# Mutating a nanobody against a bacterial NifU family protein

A tyrosine stood out among the leucines and glycines of a mostly helical patch on the target, a bacterial NifU family protein. The binder facing it was a nanobody, and a script chose mutations to try, each on the running best. All structures and binding outcomes here are predictions, with no experimental data behind them.

Target sequence: MGIEILQEQLEGLKPVLDTAGRAISIVRAEGETITFKLVGFCNGCECSGSYKEGLQDLVREHCPEYSIVEFIED

Starting nanobody: QVQLVESGGGLVQAGGSLRLSCGASGTFDPISLMGWYRQASGKQRELVASINVIGRSFYADSVKGRFTISRDNAKNTVYLQMNSLKPEDTAVYYCKAIYVSDDAMHLYWGQGTQVTVSS

Predicted starting complex, target first:
Amino acid sequence: MGIEILQEQLEGLKPVLDTAGRAISIVRAEGETITFKLVGFCNGCECSGSYKEGLQDLVREHCPEYSIVEFIED
Amino acid sequence: QVQLVESGGGLVQAGGSLRLSCGASGTFDPISLMGWYRQASGKQRELVASINVIGRSFYADSVKGRFTISRDNAKNTVYLQMNSLKPEDTAVYYCKAIYVSDDAMHLYWGQGTQVTVSS
């Protein structure tokens, strides 16, 4: 399944993200929708736009069956 | 802008070996995650192996024990040592890099290098 490969890619980025106090995880993948949780990316503004674009590209590359990408930000 | 250039592809007999290299230019910082993908004719592109900034690697099941990924952070270069090659390893091999900065996640692809394994 492409989602397992996507998860491995996110695990590979963890050292860099952890150093910046950030985390990215997949919290749901149902139907045509995949949902990411983004921690530490925004201090009360839309700070994560370019990261969202990168994640959308990763979904297109590995999990194109998910046509809708959602984000939950802490 | 980062550019990726692959090399080392070619024609080899089954059971043989090849070493692929991919150099990244246009940045002085280590790339966050580098990897190799392959696409055989008529198939979807698939991840073969990846290696992160601290040297932790991942391999597809189909290549475990035969392929080894490594990187040289000083050169921002990733290598794929391919041993015990089989005809089903025939594909265009693509280098991919993910660079994570404070503000963005950037994904880069190389142009690809052909690997052909004859029986």

Numbering runs sequentially along each chain rather than following an antibody scheme, and every mutation is in the nanobody.

## 1. I98G

I98, in CDR3, packed against the target's L13. Predicted affinity for I98G was severely compromised. No reliable binding pose emerged, probably because glycine left no side chain to cover that leucine.

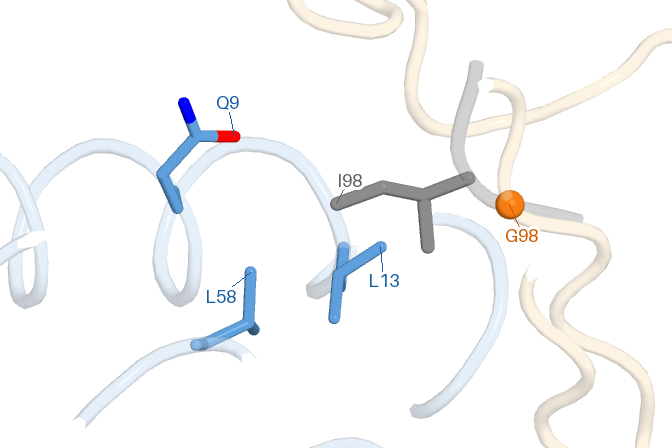
I98G near target Q9, L13 and L58, with the old side chain in gray, the new in orange and target residues in blue. The close-ups each come from a single predicted structure, whose polar contacts are dashed; only those that persist from model to model count as bonds in the text.

## 2. M105T

M105, also in CDR3, lay against target Y51, G54 and L55. Binding was modelled for M105T, which hurt it badly. The nanobody had no convincing placement. Short, branched and polar, threonine likely could not match methionine's reach.

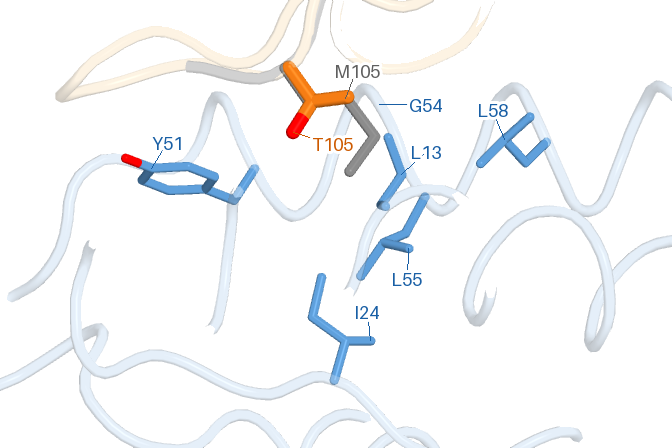
M105T with target Y51, G54 and L55.

## 3. I98H

Histidine replaced the isoleucine that rested on target L13. Versus the running best, I98H was predicted to bind far worse. No dependable pose was found. A polar ring, like a missing side chain, seemed a poor substitute for aliphatic packing.

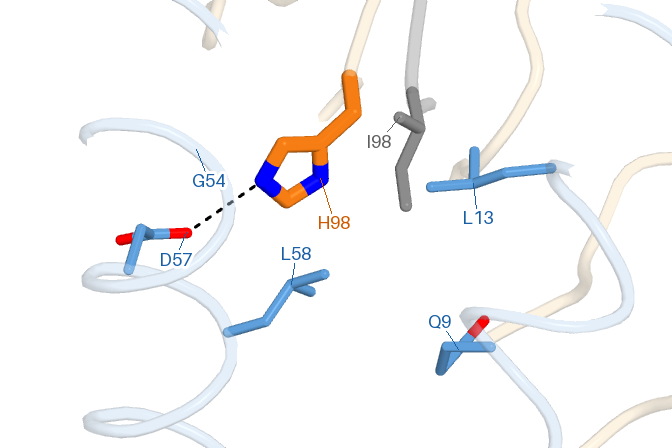
I98H near target Q9, L13 and L58.

## 4. S101Y

S101, in CDR3, hydrogen-bonded through its backbone to target Y51. Computed affinity for S101Y was essentially unaltered. The new tyrosine made no lasting contact, but D103 gained a salt bridge to target R22 and packing on C47, while M105 gained a backbone hydrogen bond to target S50. The gains and loss may have cancelled.

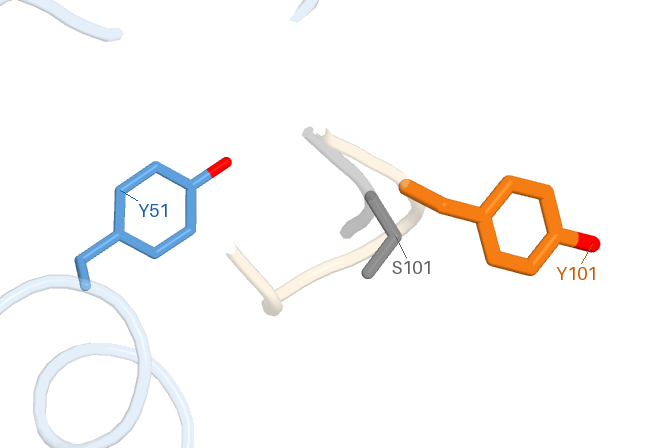
S101Y beside target Y51.

## 5. L107H

L107, in CDR3, packed on target D57 and L58. Binding was modelled for L107H, which helped it. Histidine kept that packing and hydrogen-bonded to the backbone of target G54. A ring able to both pack and bond plausibly suited this partly polar spot. The variant became the running best.

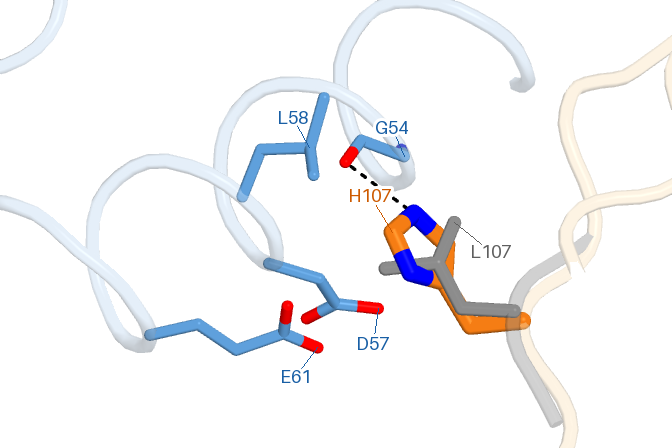
L107H with target G54, D57 and L58.

## 6. D102E

D102, in CDR3, made a backbone hydrogen bond to target R22. Against the running best, D102E was expected to bind about equally well. Glutamate kept the bond, which presumably cared little about side-chain length. The mutation was not retained.

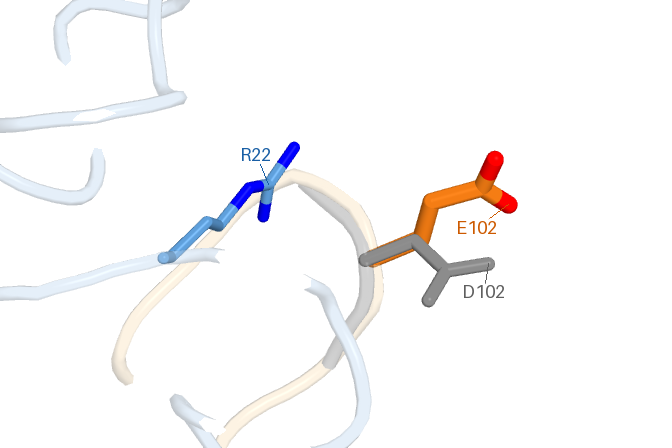
D102E beside target R22.

## 7. N52D

N52, in CDR2, packed on target G12 and hydrogen-bonded to its backbone. Predicted affinity for N52D barely moved. Aspartate, lacking the amide donor, kept only the packing. The nanobody's R56 also lost a salt bridge to target E8, while V53 gained packing on target P15, perhaps compensating. N52 stayed.

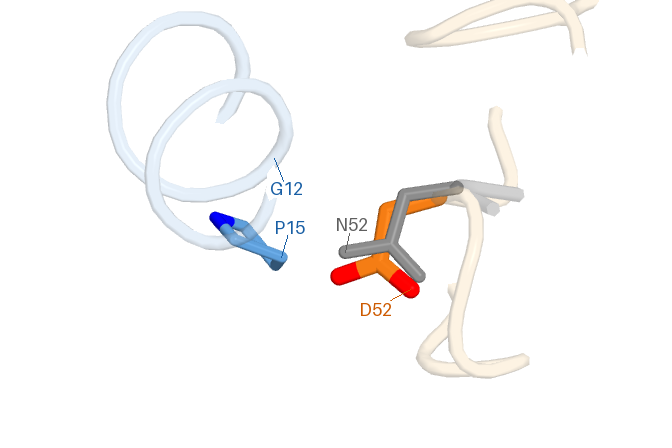
N52D with target G12 and P15.

## 8. S32N

S32, in CDR1, only grazed target G12, L13 and V16. Modelling S32N showed neither help nor harm to binding. Asparagine packed on target V16, but a polar amide probably gained little from that greasy neighbour. Serine stayed.

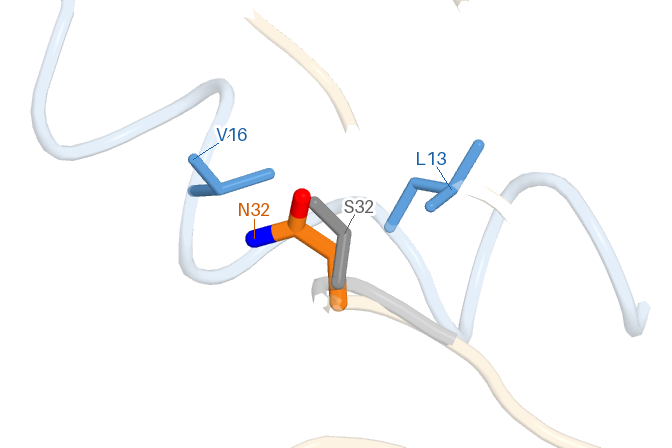
S32N near target L13 and V16.

## 9. A104E

A104, in CDR3, brushed target S50 and Y51. Versus the running best, A104E was predicted to bind about as well. Glutamate packed on target S50, and M105 formed a backbone hydrogen bond to that serine but lost packing on target L13 and L55. This looked like an even trade, and it was not kept.

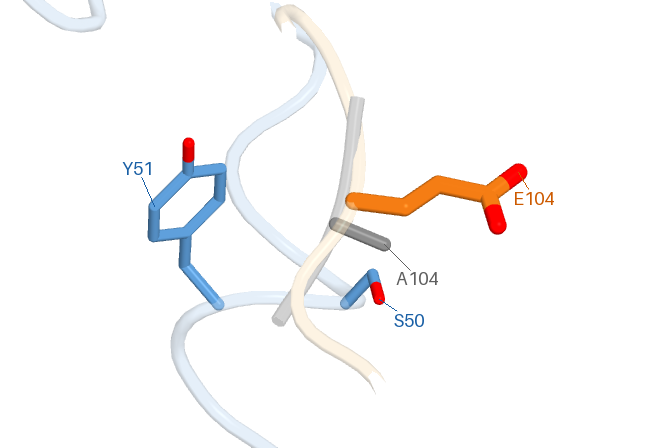
A104E beside target S50 and Y51.

## 10. I31L

I31, in CDR1, had no consistent contact with the target. Computed affinity for I31L improved. Leucine made no steady contact either, although V100 regained the packing on target L13 seen in the starting design. Any effect was probably indirect, and the contacts did not explain how it arose. I31L joined L107H in the running best.

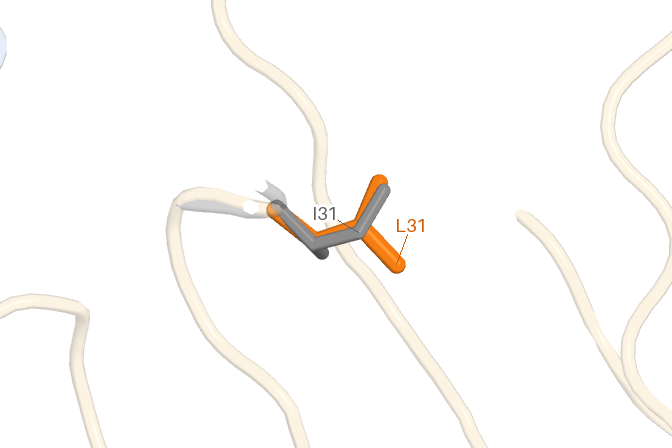
I31L, with no target residue close enough to draw.

## 11. V100L

V100, in CDR3, sat against target L13, V16 and Y51. Binding was modelled for V100L, which strengthened it. Leucine held those contacts and also reached target L17, suggesting that a slightly longer aliphatic side chain filled the hydrophobic hollow more fully. V100L was carried forward.

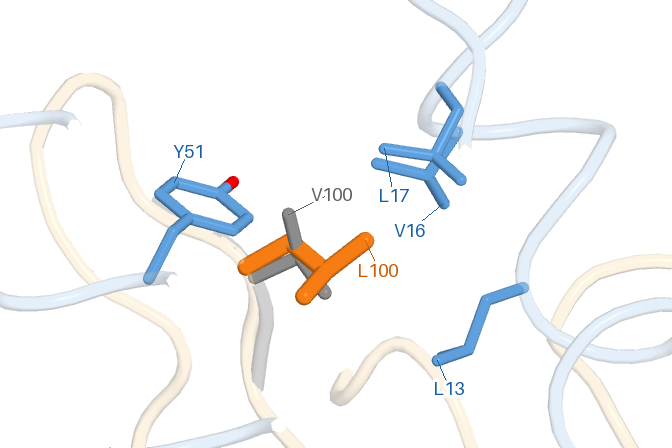
V100L among target L13, V16, L17 and Y51.

## 12. D103G

D103, in CDR3, skimmed target C47, S50 and Y51. Compared with the running best, D103G was expected to bind similarly. Glycine touched the same residues just as lightly, so the acidic side chain had apparently contributed little. The running best stood.

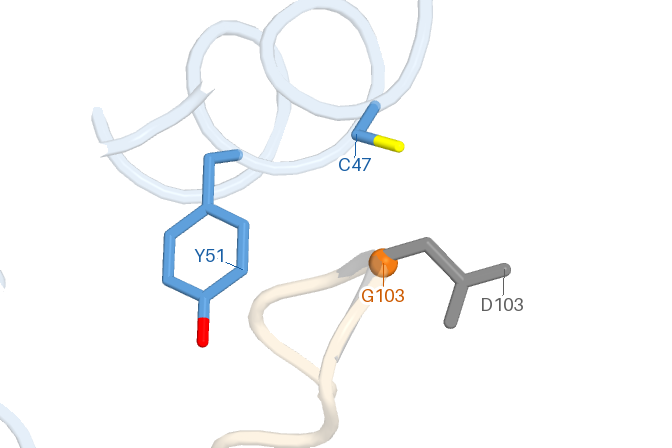
D103G near target C47 and Y51.

## 13. R56K

R56, in CDR2, made only glancing contact with target E8 and E11. Predicted affinity for R56K was about the same. Lysine kept the positive charge but found no steady partner, suggesting that those light contacts mattered little. It was not adopted.

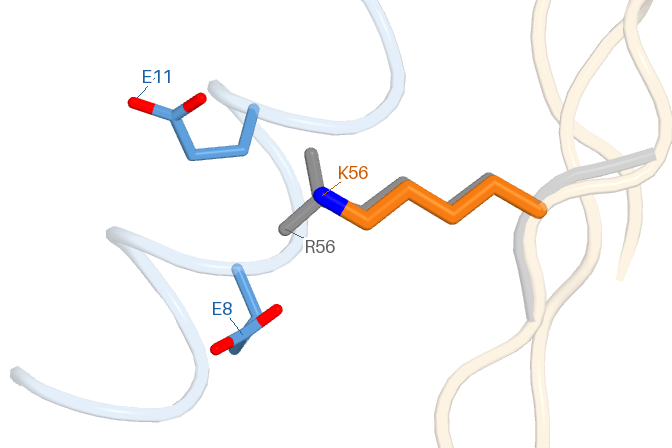
R56K near target E8 and E11.

## 14. I54M

I54, in CDR2, rested on target P15. In the modelled complex, I54M neither helped nor hurt binding. Methionine packed on the same proline, which seemed to accept either nonpolar shape. Isoleucine stayed.

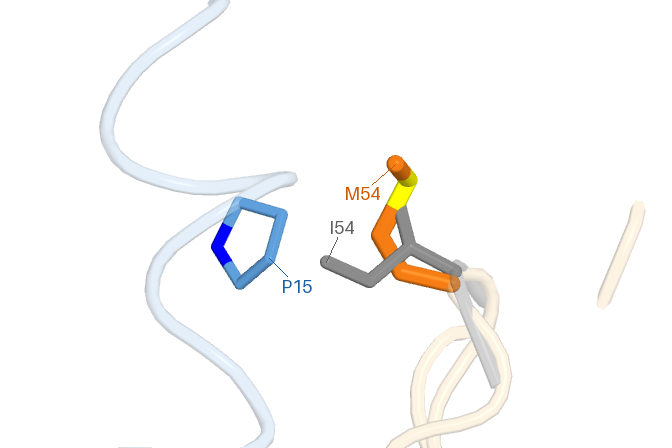
I54M beside target P15.

## 15. A104S

Serine replaced the alanine lying loosely against target S50 and Y51. Versus the running best, A104S was predicted to bind equally well. Contact remained faint, and F58 lost its packing on target I5. As with glutamate, this peripheral position appeared tolerant, and alanine remained.

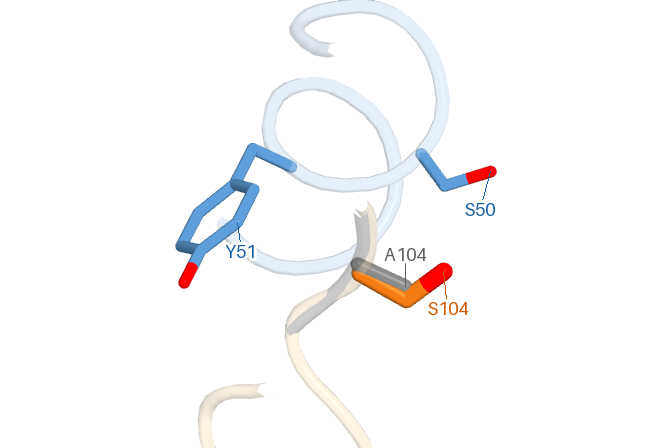
A104S near target S50 and Y51.

## 16. M105V

In the running best, M105 packed on target Y51, G54, L55 and L58. Computed affinity for M105V fell sharply, and no credible pose remained. Valine is nonpolar but shares threonine's short, branched shape, so length and flexibility probably mattered here beyond hydrophobicity alone.

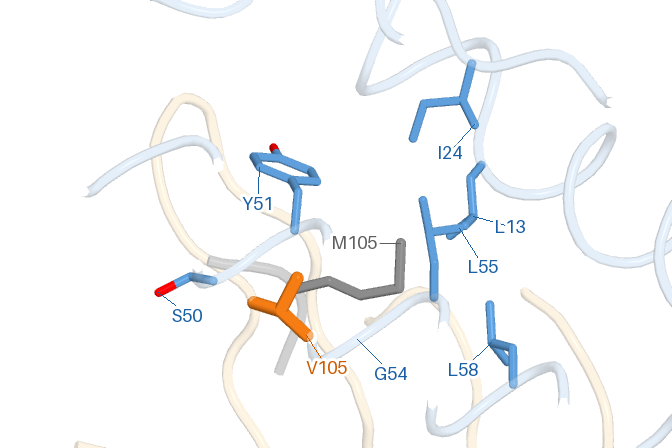
M105V with target Y51, G54, L55 and L58.

## 17. R56A

Alanine replaced the arginine that grazed target E8 and E11. Binding was modelled for R56A, which made no real difference. Alanine had no stable contact, so even the positive charge seemed dispensable. The running best was unchanged.

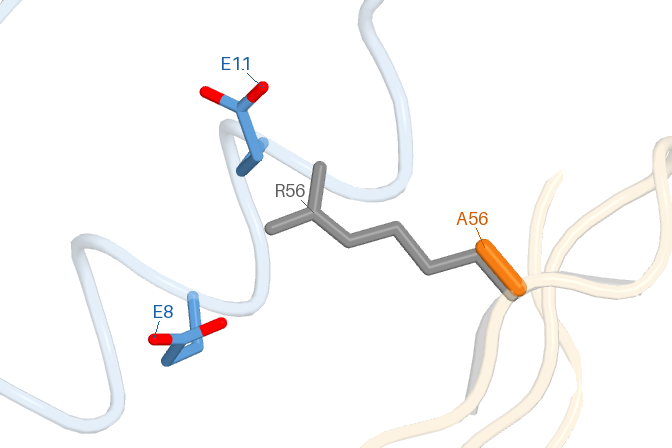
R56A near target E8 and E11.

## 18. L100F

L100 nestled against target L13, V16, L17 and Y51. Versus the running best, L100F was predicted to bind far worse. Phenylalanine kept target L17 and Y51 but traded L13 and V16 for I24 and F41. Elsewhere, H107 gained a hydrogen bond to target E61, while Y37 lost its packing there. The rigid ring was probably too bulky to sit where leucine had, and it was discarded.

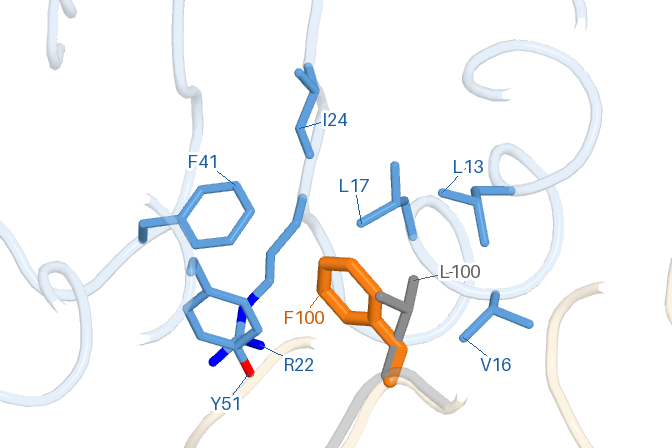
L100F among target L13, V16, L17, I24, F41 and Y51.

## The final design

The best design overall carried I31L+V100L+L107H. It was predicted to bind far better than the starting nanobody, with a confidently modelled interface.

Final nanobody: QVQLVESGGGLVQAGGSLRLSCGASGTFDPLSLMGWYRQASGKQRELVASINVIGRSFYADSVKGRFTISRDNAKNTVYLQMNSLKPEDTAVYYCKAIYLSDDAMHHYWGQGTQVTVSS

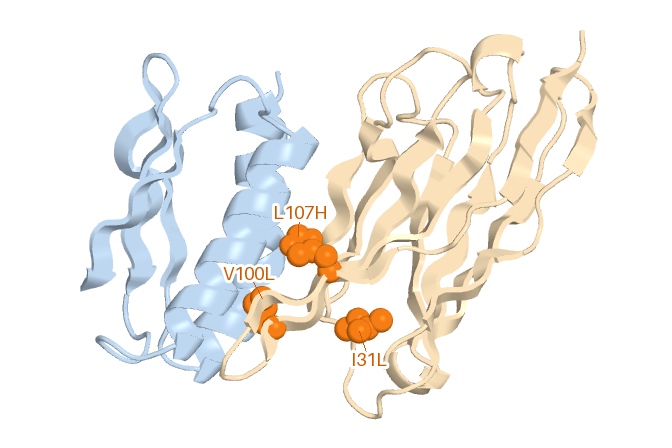
The final complex, with the target in pale blue, the nanobody in pale orange and the mutated side chains as orange spheres.

## What this target wants

The predictions favored aliphatic CDR3 side chains fitted closely to the target's hydrophobic patch. That meant isoleucine at 98 against target L13, leucine at 100 against target L13, V16, L17 and Y51, and a long, flexible methionine at 105 across target Y51, G54, L55 and L58. At 107 they preferred histidine, which could both pack and hydrogen-bond to the backbone of target G54. Leucine at 31 was also favored, for unclear reasons.

Untested positions completed the modelled interface. The nanobody's K96 formed a salt bridge with target E61, W109 packed on that glutamate, and Y37 hydrogen-bonded to target E61 and H62. L33 covered target Q9, G12 and L13, F58 lay on target I5 and E8, and the nanobody's S50 hydrogen-bonded to target Q9.

Positions 32, 52, 54, 56 and 101 to 104 tolerated the substitutions tried, and new contacts there brought no predicted gain. The changes to avoid, according to the predictions, lay in the core: glycine or histidine at 98, short branched residues at 105, and a bulky phenylalanine at 100.